Student: How does a nanobody grip a surface where exposed leucine, valine and proline sit among charged and hydrogen-bonding side chains? That is the problem posed by the zinc-binding loop region of a homing endonuclease domain-containing protein from Rhodobacterales.

The target sequence is: MSCSDFVYHDDSEEWSLNVINNHYEEARSRVSSLLERSVEDENGCRLLATQKRPKTRFRGRQVASARLVYCVVNRAVLTERTVIRHRCHNERCVNPSHLVEGSAADNKRDDWDFWANGVDYNLL

The starting nanobody is: EVQLVESGGGVVQPGRSLRLSCAASGFSFDFFAMSWVRQAPGKGLEWIGDIVFPPFANYNPSLKSLVTISRDDSTNTLYLQMNSLRAEDTAIYYCAKHEFKRGKRKDLWGKGTLVTVSS

Predicted structure:
């Protein structure tokens, strides 16, 4: 086994692997609960009645609710460098259809894609 | 191998309804988000909607009153119900499986099914 593949994984990567591999059904139940409690707005955002960025505690770690949602829905391994962005530009949104990996530098392009089509043109 | 096969297209009169199907194979259907997208002649791609985490479907706001997306995991089939069809709904309709490579989204697409709304 190469040490470069596993040595000193960041806590986020280890957490997301544990969620996917060992606690997936519990995590899906939490995601379902978050979505059931959310309220849909005119743009299809699903909003929790909390501050700008909702957080939830799962398996001993407090994480952004959108980060848990993205991890579970896409079975995505998330590192400390992974940023979950809101295509809708609403930090309260937990709609998995509005969540993508990326950087803040992509925000202007996302504005055009979201308002025009709801489709991420980078995937085409 | 992963395959997505759309069906149910054809010529239909304005005002009628049509249901499209997307038969999926080669993957565990119940683990993946699925979308419908269309492309009218000479136009860009238009997202219709998705069903990412059942029962929660998401729709293009301009189409929300006219379409319903559903999925049947027991038959590995995604559906698009379209009502009150208009000539502007003439398009090739694609289903897509959401996929990720190295944390980046890269969807897999079917070949599409043509819907022509014409008197």
């Amino acid at each position: 086994m190469s040490c470069s593949d596993f040595v000193y994984h960041d806590d986020s990567e280890e957490w997301s692997l544990n969620v996917i591999n060992n606690h997936y059904e519990e995590a899906r139940s939490r995601v379902s609960s978050l979505l059931e409690r959310s309220v849909e707005d005119e743009n299809g955002c699903r909003l929790l009645a909390t501050q700008k960025r909702p957080k939830t505690r799962f398996r001993g770690r407090q994480v952004a609710s959108a980060r848990l949602v993205y991890c579970v829905v896409n079975r995505a391994v998330l590192t400390e460098r992974t940023v979950i962005r809101h295509r809708c530009h609403n930090e309260r949104c937990v709609n998995p259809s509005h969540l993508v990996e990326g950087s803040a530098a992509d925000n202007k392009r996302d504005d055009w894609d979201f308002w025009a089509n709801g489709v991420d043109y980078n995937l085409l | 191998e992963v395959q997505l096969v759309e069906s149910g297209g054809g010529v239909v009169q304005p005002g009628r309804s049509l249901r499209l199907s997307c038969a999926a194979s080669g993957f565990s259907f119940d683990f993946f988000a699925m979308s419908w997208v269309r492309q009218a002649p000479g136009k860009g791609l238009e997202w219709i909607g998705d069903i990412v985490f059942p029962p929660f479907a998401n729709y293009n706001p301009s189409l929300k009153s006219l379409v319903t997306i559903s999925r049947d995991d027991s038959t590995n089939t995604l559906y698009l119900q379209m009502n009150s069809l208009r000539a502007e709904d003439t398009a090739i309709y694609y289903c897509a499986k959401h996929e990720f490579k190295r944390g980046k989204r890269k969807d897999l697409w079917g070949k599409g099914t043509l819907v022509t709304v014409s008197s």

Tutor: It has to cover the greasy parts without stranding polar groups away from water. Every structure and binding effect we discuss is computed, not measured. Each step is compared with the parent sequence, meaning the best design so far.

Student: Take N58K/D107V. The binder's N58, in CDR2, hydrogen-bonds to target N95 and rests against S97, while its D107, in CDR3, has no steady partner.

Tutor: The predicted effect is strongly negative, and the variant has no reliable placement on the target. Lysine may be too long to reproduce asparagine's hydrogen bond, though the valine could also contribute.

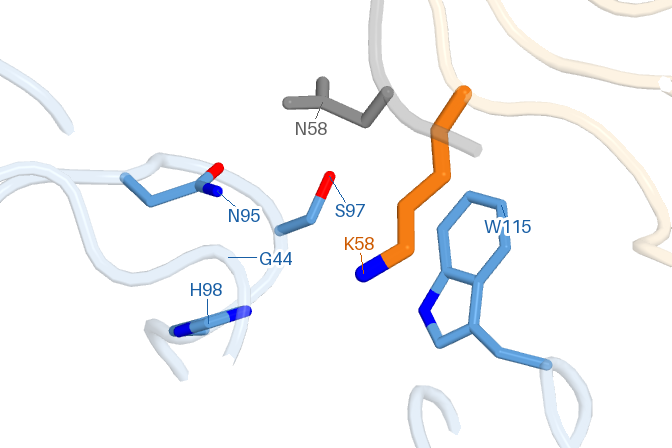
N58K near target N95 and S97, with the old side chain gray, the new one orange and target residues blue. Throughout, dashed lines are the polar contacts of just the one model drawn; the description keeps to bonds found in a majority of the models.

Student: What about F53Q/G103Y? F53 in CDR2 lies against target R28, V31, S32 and L35, and G103 in CDR3 grazes target Y70 and E101.

Tutor: Computed binding goes down sharply, leaving the new contacts uncertain. Glutamine is probably a poor substitute for a flat, nonpolar ring on that helical surface.

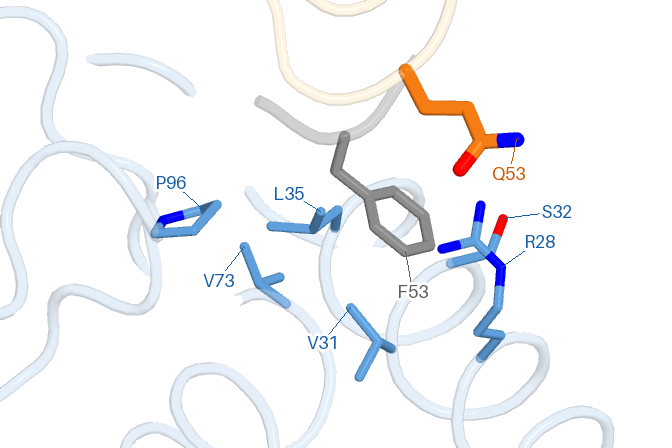
F53Q laid onto the parent's pose, near target R28, V31, S32 and L35.

Student: And F100Y/G103A? That changes the same glycine along with F100, a CDR3 residue touching target Y70 and N74.

Tutor: The pair is predicted to be tolerated, with essentially no change, so the parent sequence stays. The binder's Y100 keeps target N74 but loses Y70, and its A103 meets target E101. That loss and gain may offset each other.

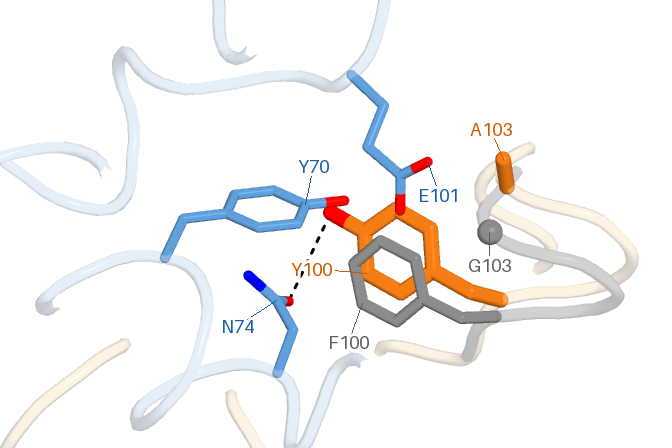
F100Y/G103A with target Y70, N74 and E101.

Student: R105Y/D107T is also in CDR3. R105 only brushes target L123, and the binder's D107 has no regular contact.

Tutor: This variant is predicted to bind worse. No dependable pose emerges, and the sparse original contacts don't explain the loss.

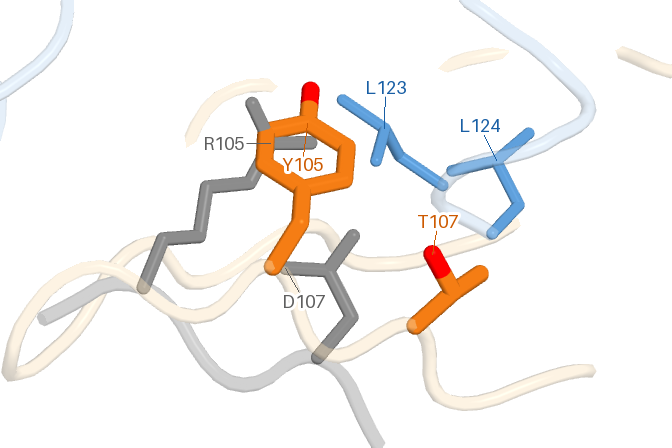
R105Y/D107T beside target L123 and L124.

Student: How does F32V/F53H fare? F32 in CDR1 just reaches target R75, while the binder's F53 covers the target helix around V31 and L35.

Tutor: It is expected to reduce affinity, and the bound arrangement is unclear. Histidine retains a ring, but a smaller and more polar one, which may suit those aliphatic side chains less well.

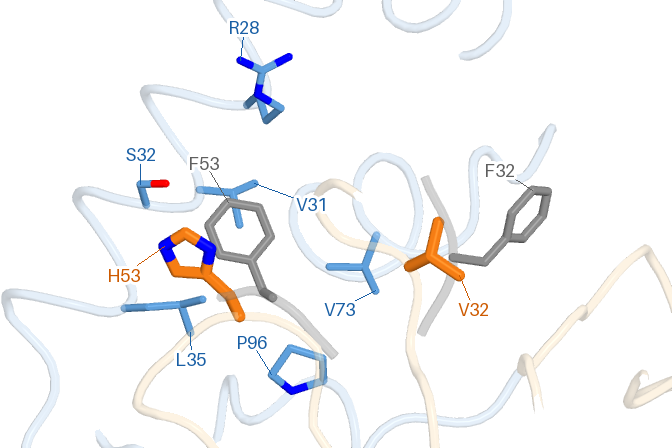
F32V/F53H with target R28, V31, S32 and L35.

Student: Consider N58D/R105F, which alters the binder's hydrogen-bonding partner for target N95 and its light contact with target L123.

Tutor: That is predicted to be very damaging, with no trustworthy complex to inspect. Aspartate has asparagine's shape, but it is charged and its side chain cannot donate a hydrogen bond. Either difference could matter, as could the accompanying phenylalanine.

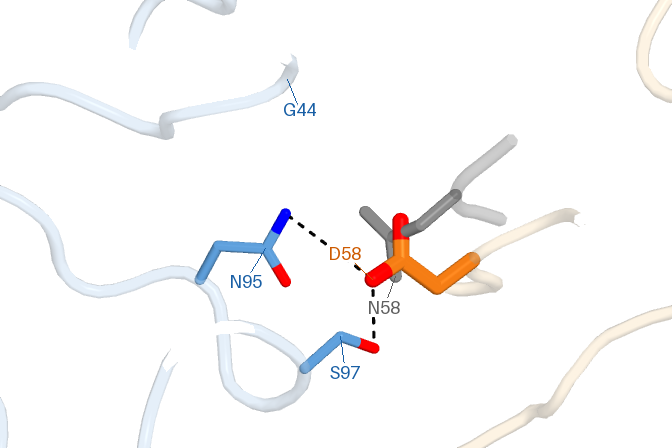
N58D near target G44, N95 and S97.

Student: What happens with F31Q/R105D? F31 in CDR1 leans on target Y24 and R75, with a backbone hydrogen bond to the latter. The binder's R105 skims target L123.

Tutor: Computed binding goes down. The new contacts can't be assigned, but losing the ring plausibly costs packing. The charge reversal's share is unknown.

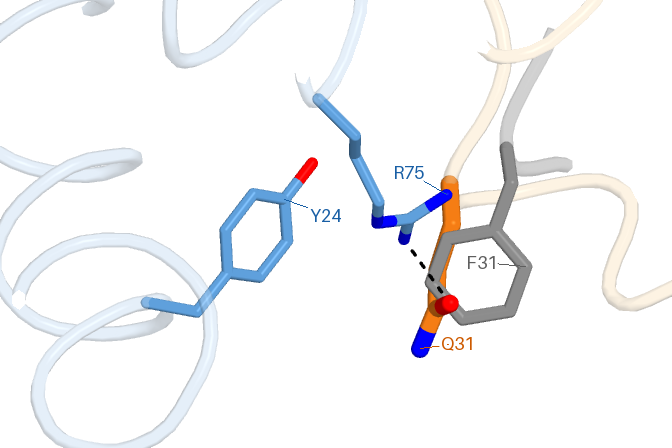
F31Q beside target Y24 and R75.

Student: F31Y/F100N changes that same CDR1 ring, along with the CDR3 ring that meets target Y70 and N74.

Tutor: The predicted effect is positive, and this becomes the parent sequence. The pose shifts: binder Y31 lies against target R75, and binder N100 hydrogen-bonds to target Y70. Keeping one aromatic contact while adding a polar bond may explain the gain, although neither replacement is isolated. It comes despite the binder's R105 approaching another positive charge, target R87.

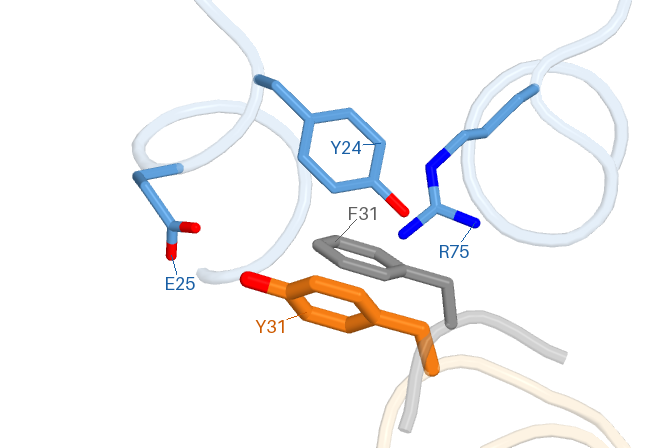
F31Y with target Y24, E25 and R75.

Student: From that parent, what does F53N/N58I do? Binder F53 now reaches target V73 as well as its earlier partners, and binder N58 still bonds to target N95.

Tutor: It is predicted to bind far worse, and its position is unresolved. A polar group replaces a greasy one and vice versa, so both sites are probably mismatched.

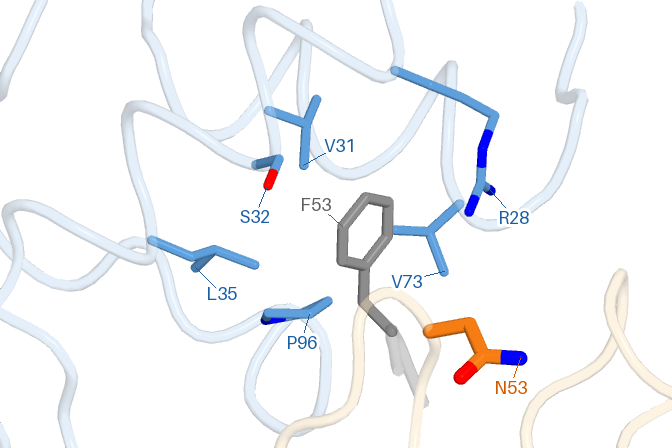
F53N laid onto the parent's pose, near target V31, L35 and V73.

Student: F53G/F56W pairs that binder ring with its CDR2 neighbour F56, which contacts target L35, E36 and R46.

Tutor: This step is expected to reduce affinity greatly. Without a credible pose, I can only infer that glycine leaves the helix uncovered and that a larger ring nearby fails to compensate.

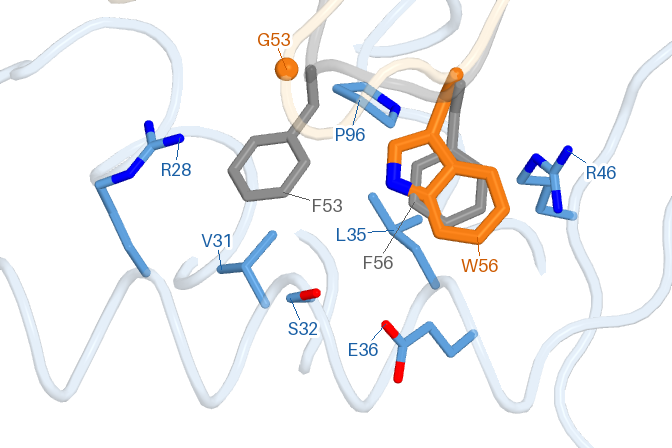
F53G/F56W laid onto the parent's pose, with target V31, L35, E36 and R46.

Student: How about Y31D/D50Q? The binder's Y31 rests on target R75, and D50 in CDR2 hydrogen-bonds to target S97.

Tutor: The predicted effect is negative, and the geometry is uncertain. An acid near arginine might seem attractive, but it gives up the ring's broad surface. The longer glutamine may also miss the serine.

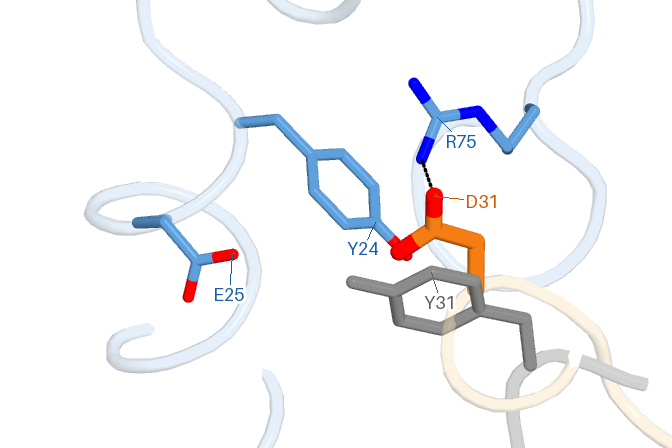
Y31D near target Y24, E25 and R75.

Student: F53Y/F56P changes both CDR2 rings that share target L35. What follows?

Tutor: Computed binding goes down steeply, with no convincing placement. Proline removes an aromatic face and constrains the backbone, while tyrosine may push a hydroxyl into nonpolar surroundings. We cannot tell whether tyrosine alone would be tolerated.

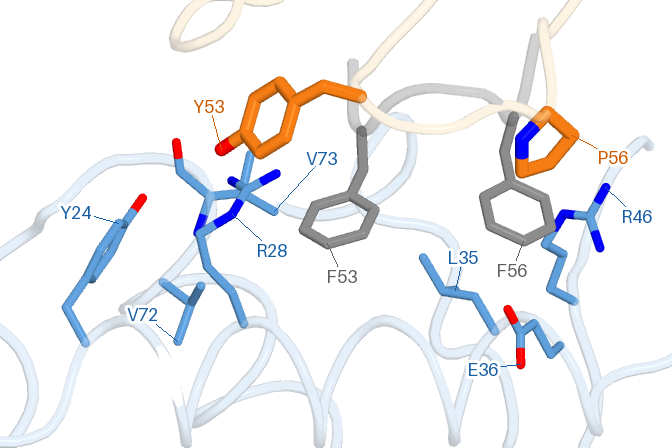
F53Y/F56P laid onto the parent's pose, with target R28, L35, E36 and R46.

Student: And N58S/K106L? Binder N58 engages target N95 and S97, while K106 in CDR3 lies against target L123.

Tutor: The pair is predicted to be highly damaging, and its contacts remain unsettled. Serine can hydrogen-bond but may be too short. Together with the lysine, aspartate and isoleucine variants, this suggests that both the reach and the amide of asparagine matter.

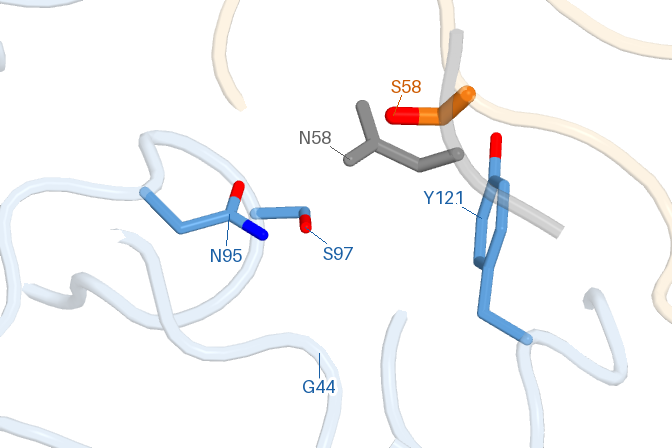
N58S near target N95, S97 and Y121.

Student: In D50T/D107H, binder D50 is the partner of target S97, and binder D107 now grazes target V119 and D120.

Tutor: The variant is predicted to bind much worse and has no well-defined pose. Threonine, like glutamine earlier, removes a carboxylate that may be the better acceptor for the serine hydroxyl. Histidine could add a cost of its own.

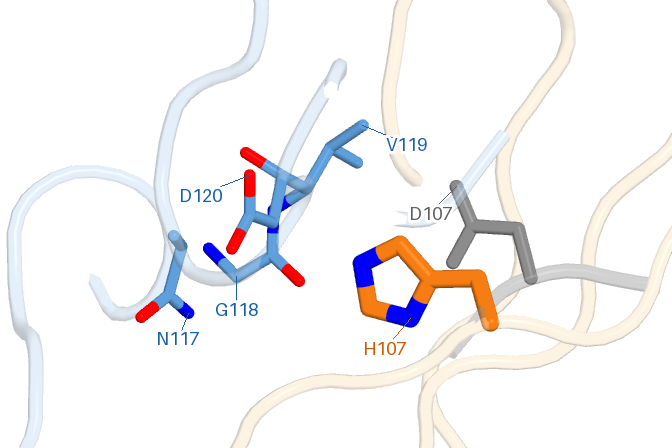
D107H beside target N117, G118, V119 and D120.

Student: F32E/D107Y replaces that same lightly engaged CDR3 aspartate, plus binder F32, which currently has no steady contact.

Tutor: This is expected to enhance affinity, and both replacements enter the parent sequence. In a shifted pose, binder Y107 settles against target L123, while binder E32 has no regular partner. Covering the leucine with a ring is a plausible source of the gain, though the pair doesn't prove it.

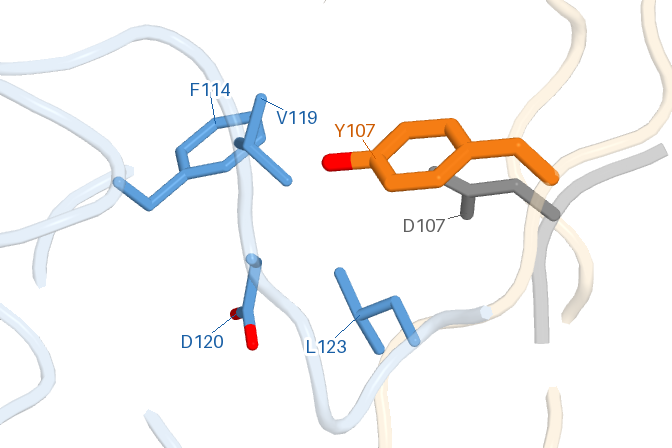
D107Y with target F114, V119, D120 and L123.

Student: What of F53G/R105L? Binder F53 still sits among target R28, V31, S32, L35 and V73, and binder R105 now presses on target L123.

Tutor: The predicted effect is negative and large. No pose can be trusted, but stripping away the phenyl ring again probably empties an important hydrophobic site.

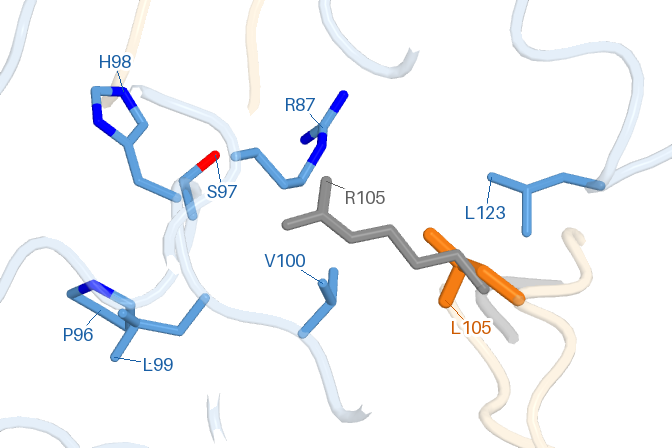
R105L laid onto the parent's pose, near target R87, H98 and L123.

Student: Then V52L/G103K? V52 in CDR2 touches target P96 and S97, and binder G103 has only a glancing contact with target E101.

Tutor: Computed binding goes up, making this the parent sequence. Binder L52 keeps the same partners, and K103 finds no steady one. The pose shifts so that the binder's framework residues V37 and W109 meet target L123, and its Y107 reaches target N122. The larger leucine may reseat the nanobody, though lysine could also reshape CDR3.

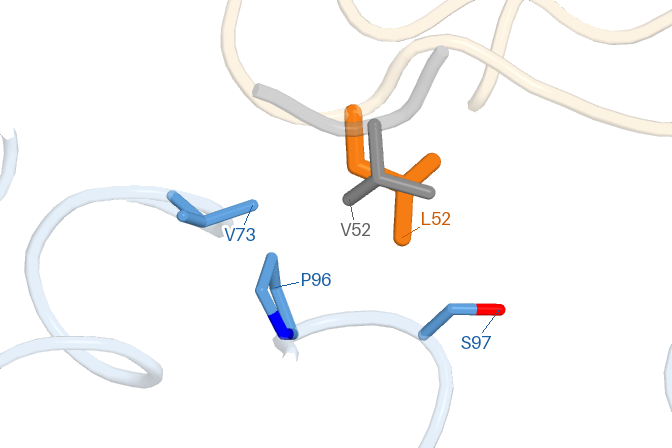
V52L near target V73, P96 and S97.

Student: How does E32W/Y107V compare? In this parent, binder E32 forms a salt bridge with target R75, and binder Y107 covers target N122 and L123.

Tutor: It is predicted to be severely damaging, with no clear bound arrangement. Tryptophan cannot keep the charge pair and valine has less reach than tyrosine, so both may contribute. The parent sequence stays.

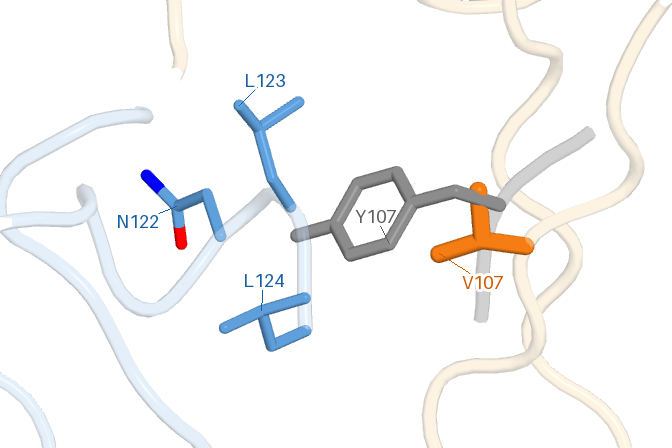
Y107V beside target N122, L123 and L124.

Student: Which design comes out best overall?

Tutor: The one carrying F31Y/F32E/V52L/F100N/G103K/D107Y. It is predicted to bind far better than the start, with moderate confidence in the modelled interface.

Its sequence is: EVQLVESGGGVVQPGRSLRLSCAASGFSFDYEAMSWVRQAPGKGLEWIGDILFPPFANYNPSLKSLVTISRDDSTNTLYLQMNSLRAEDTAIYYCAKHENKRKKRKYLWGKGTLVTVSS

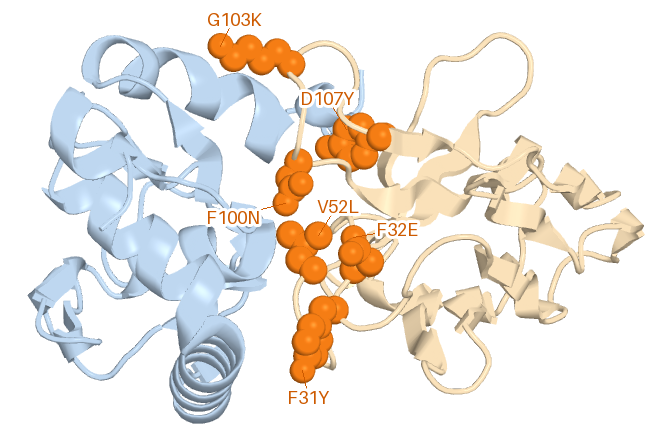
The whole final complex, with the target pale blue, the binder pale orange and side chains that differ from the start as orange spheres.

Student: So what does this target want from a binder?

Tutor: The predictions favor nonpolar rings at binder positions 53 and 56, over the target helix around L35, and leucine at binder position 52 against target P96 and S97. Beside these, they favor short, specific polar partners: the binder's D50 for target S97 and its N58 for target N95.

In CDR1, the favored design has an aromatic Y31, which meets target Y24, E25 and R28 and hydrogen-bonds to E25, and an acidic E32 opposite target R75. The binder's Y107, V37, W47 and W109 gather hydrophobic surface around target L123. Its framework also offers K64 to target E40 and N60 to the backbone of target G118.

The predictions argue against shrinking the binder's F53 or making it polar, replacing its D50, F56 or N58, or giving up its rings at 31 and 107. Because every replacement comes paired with another, that advice is firmest where the pattern repeats most, at binder positions 53 and 58.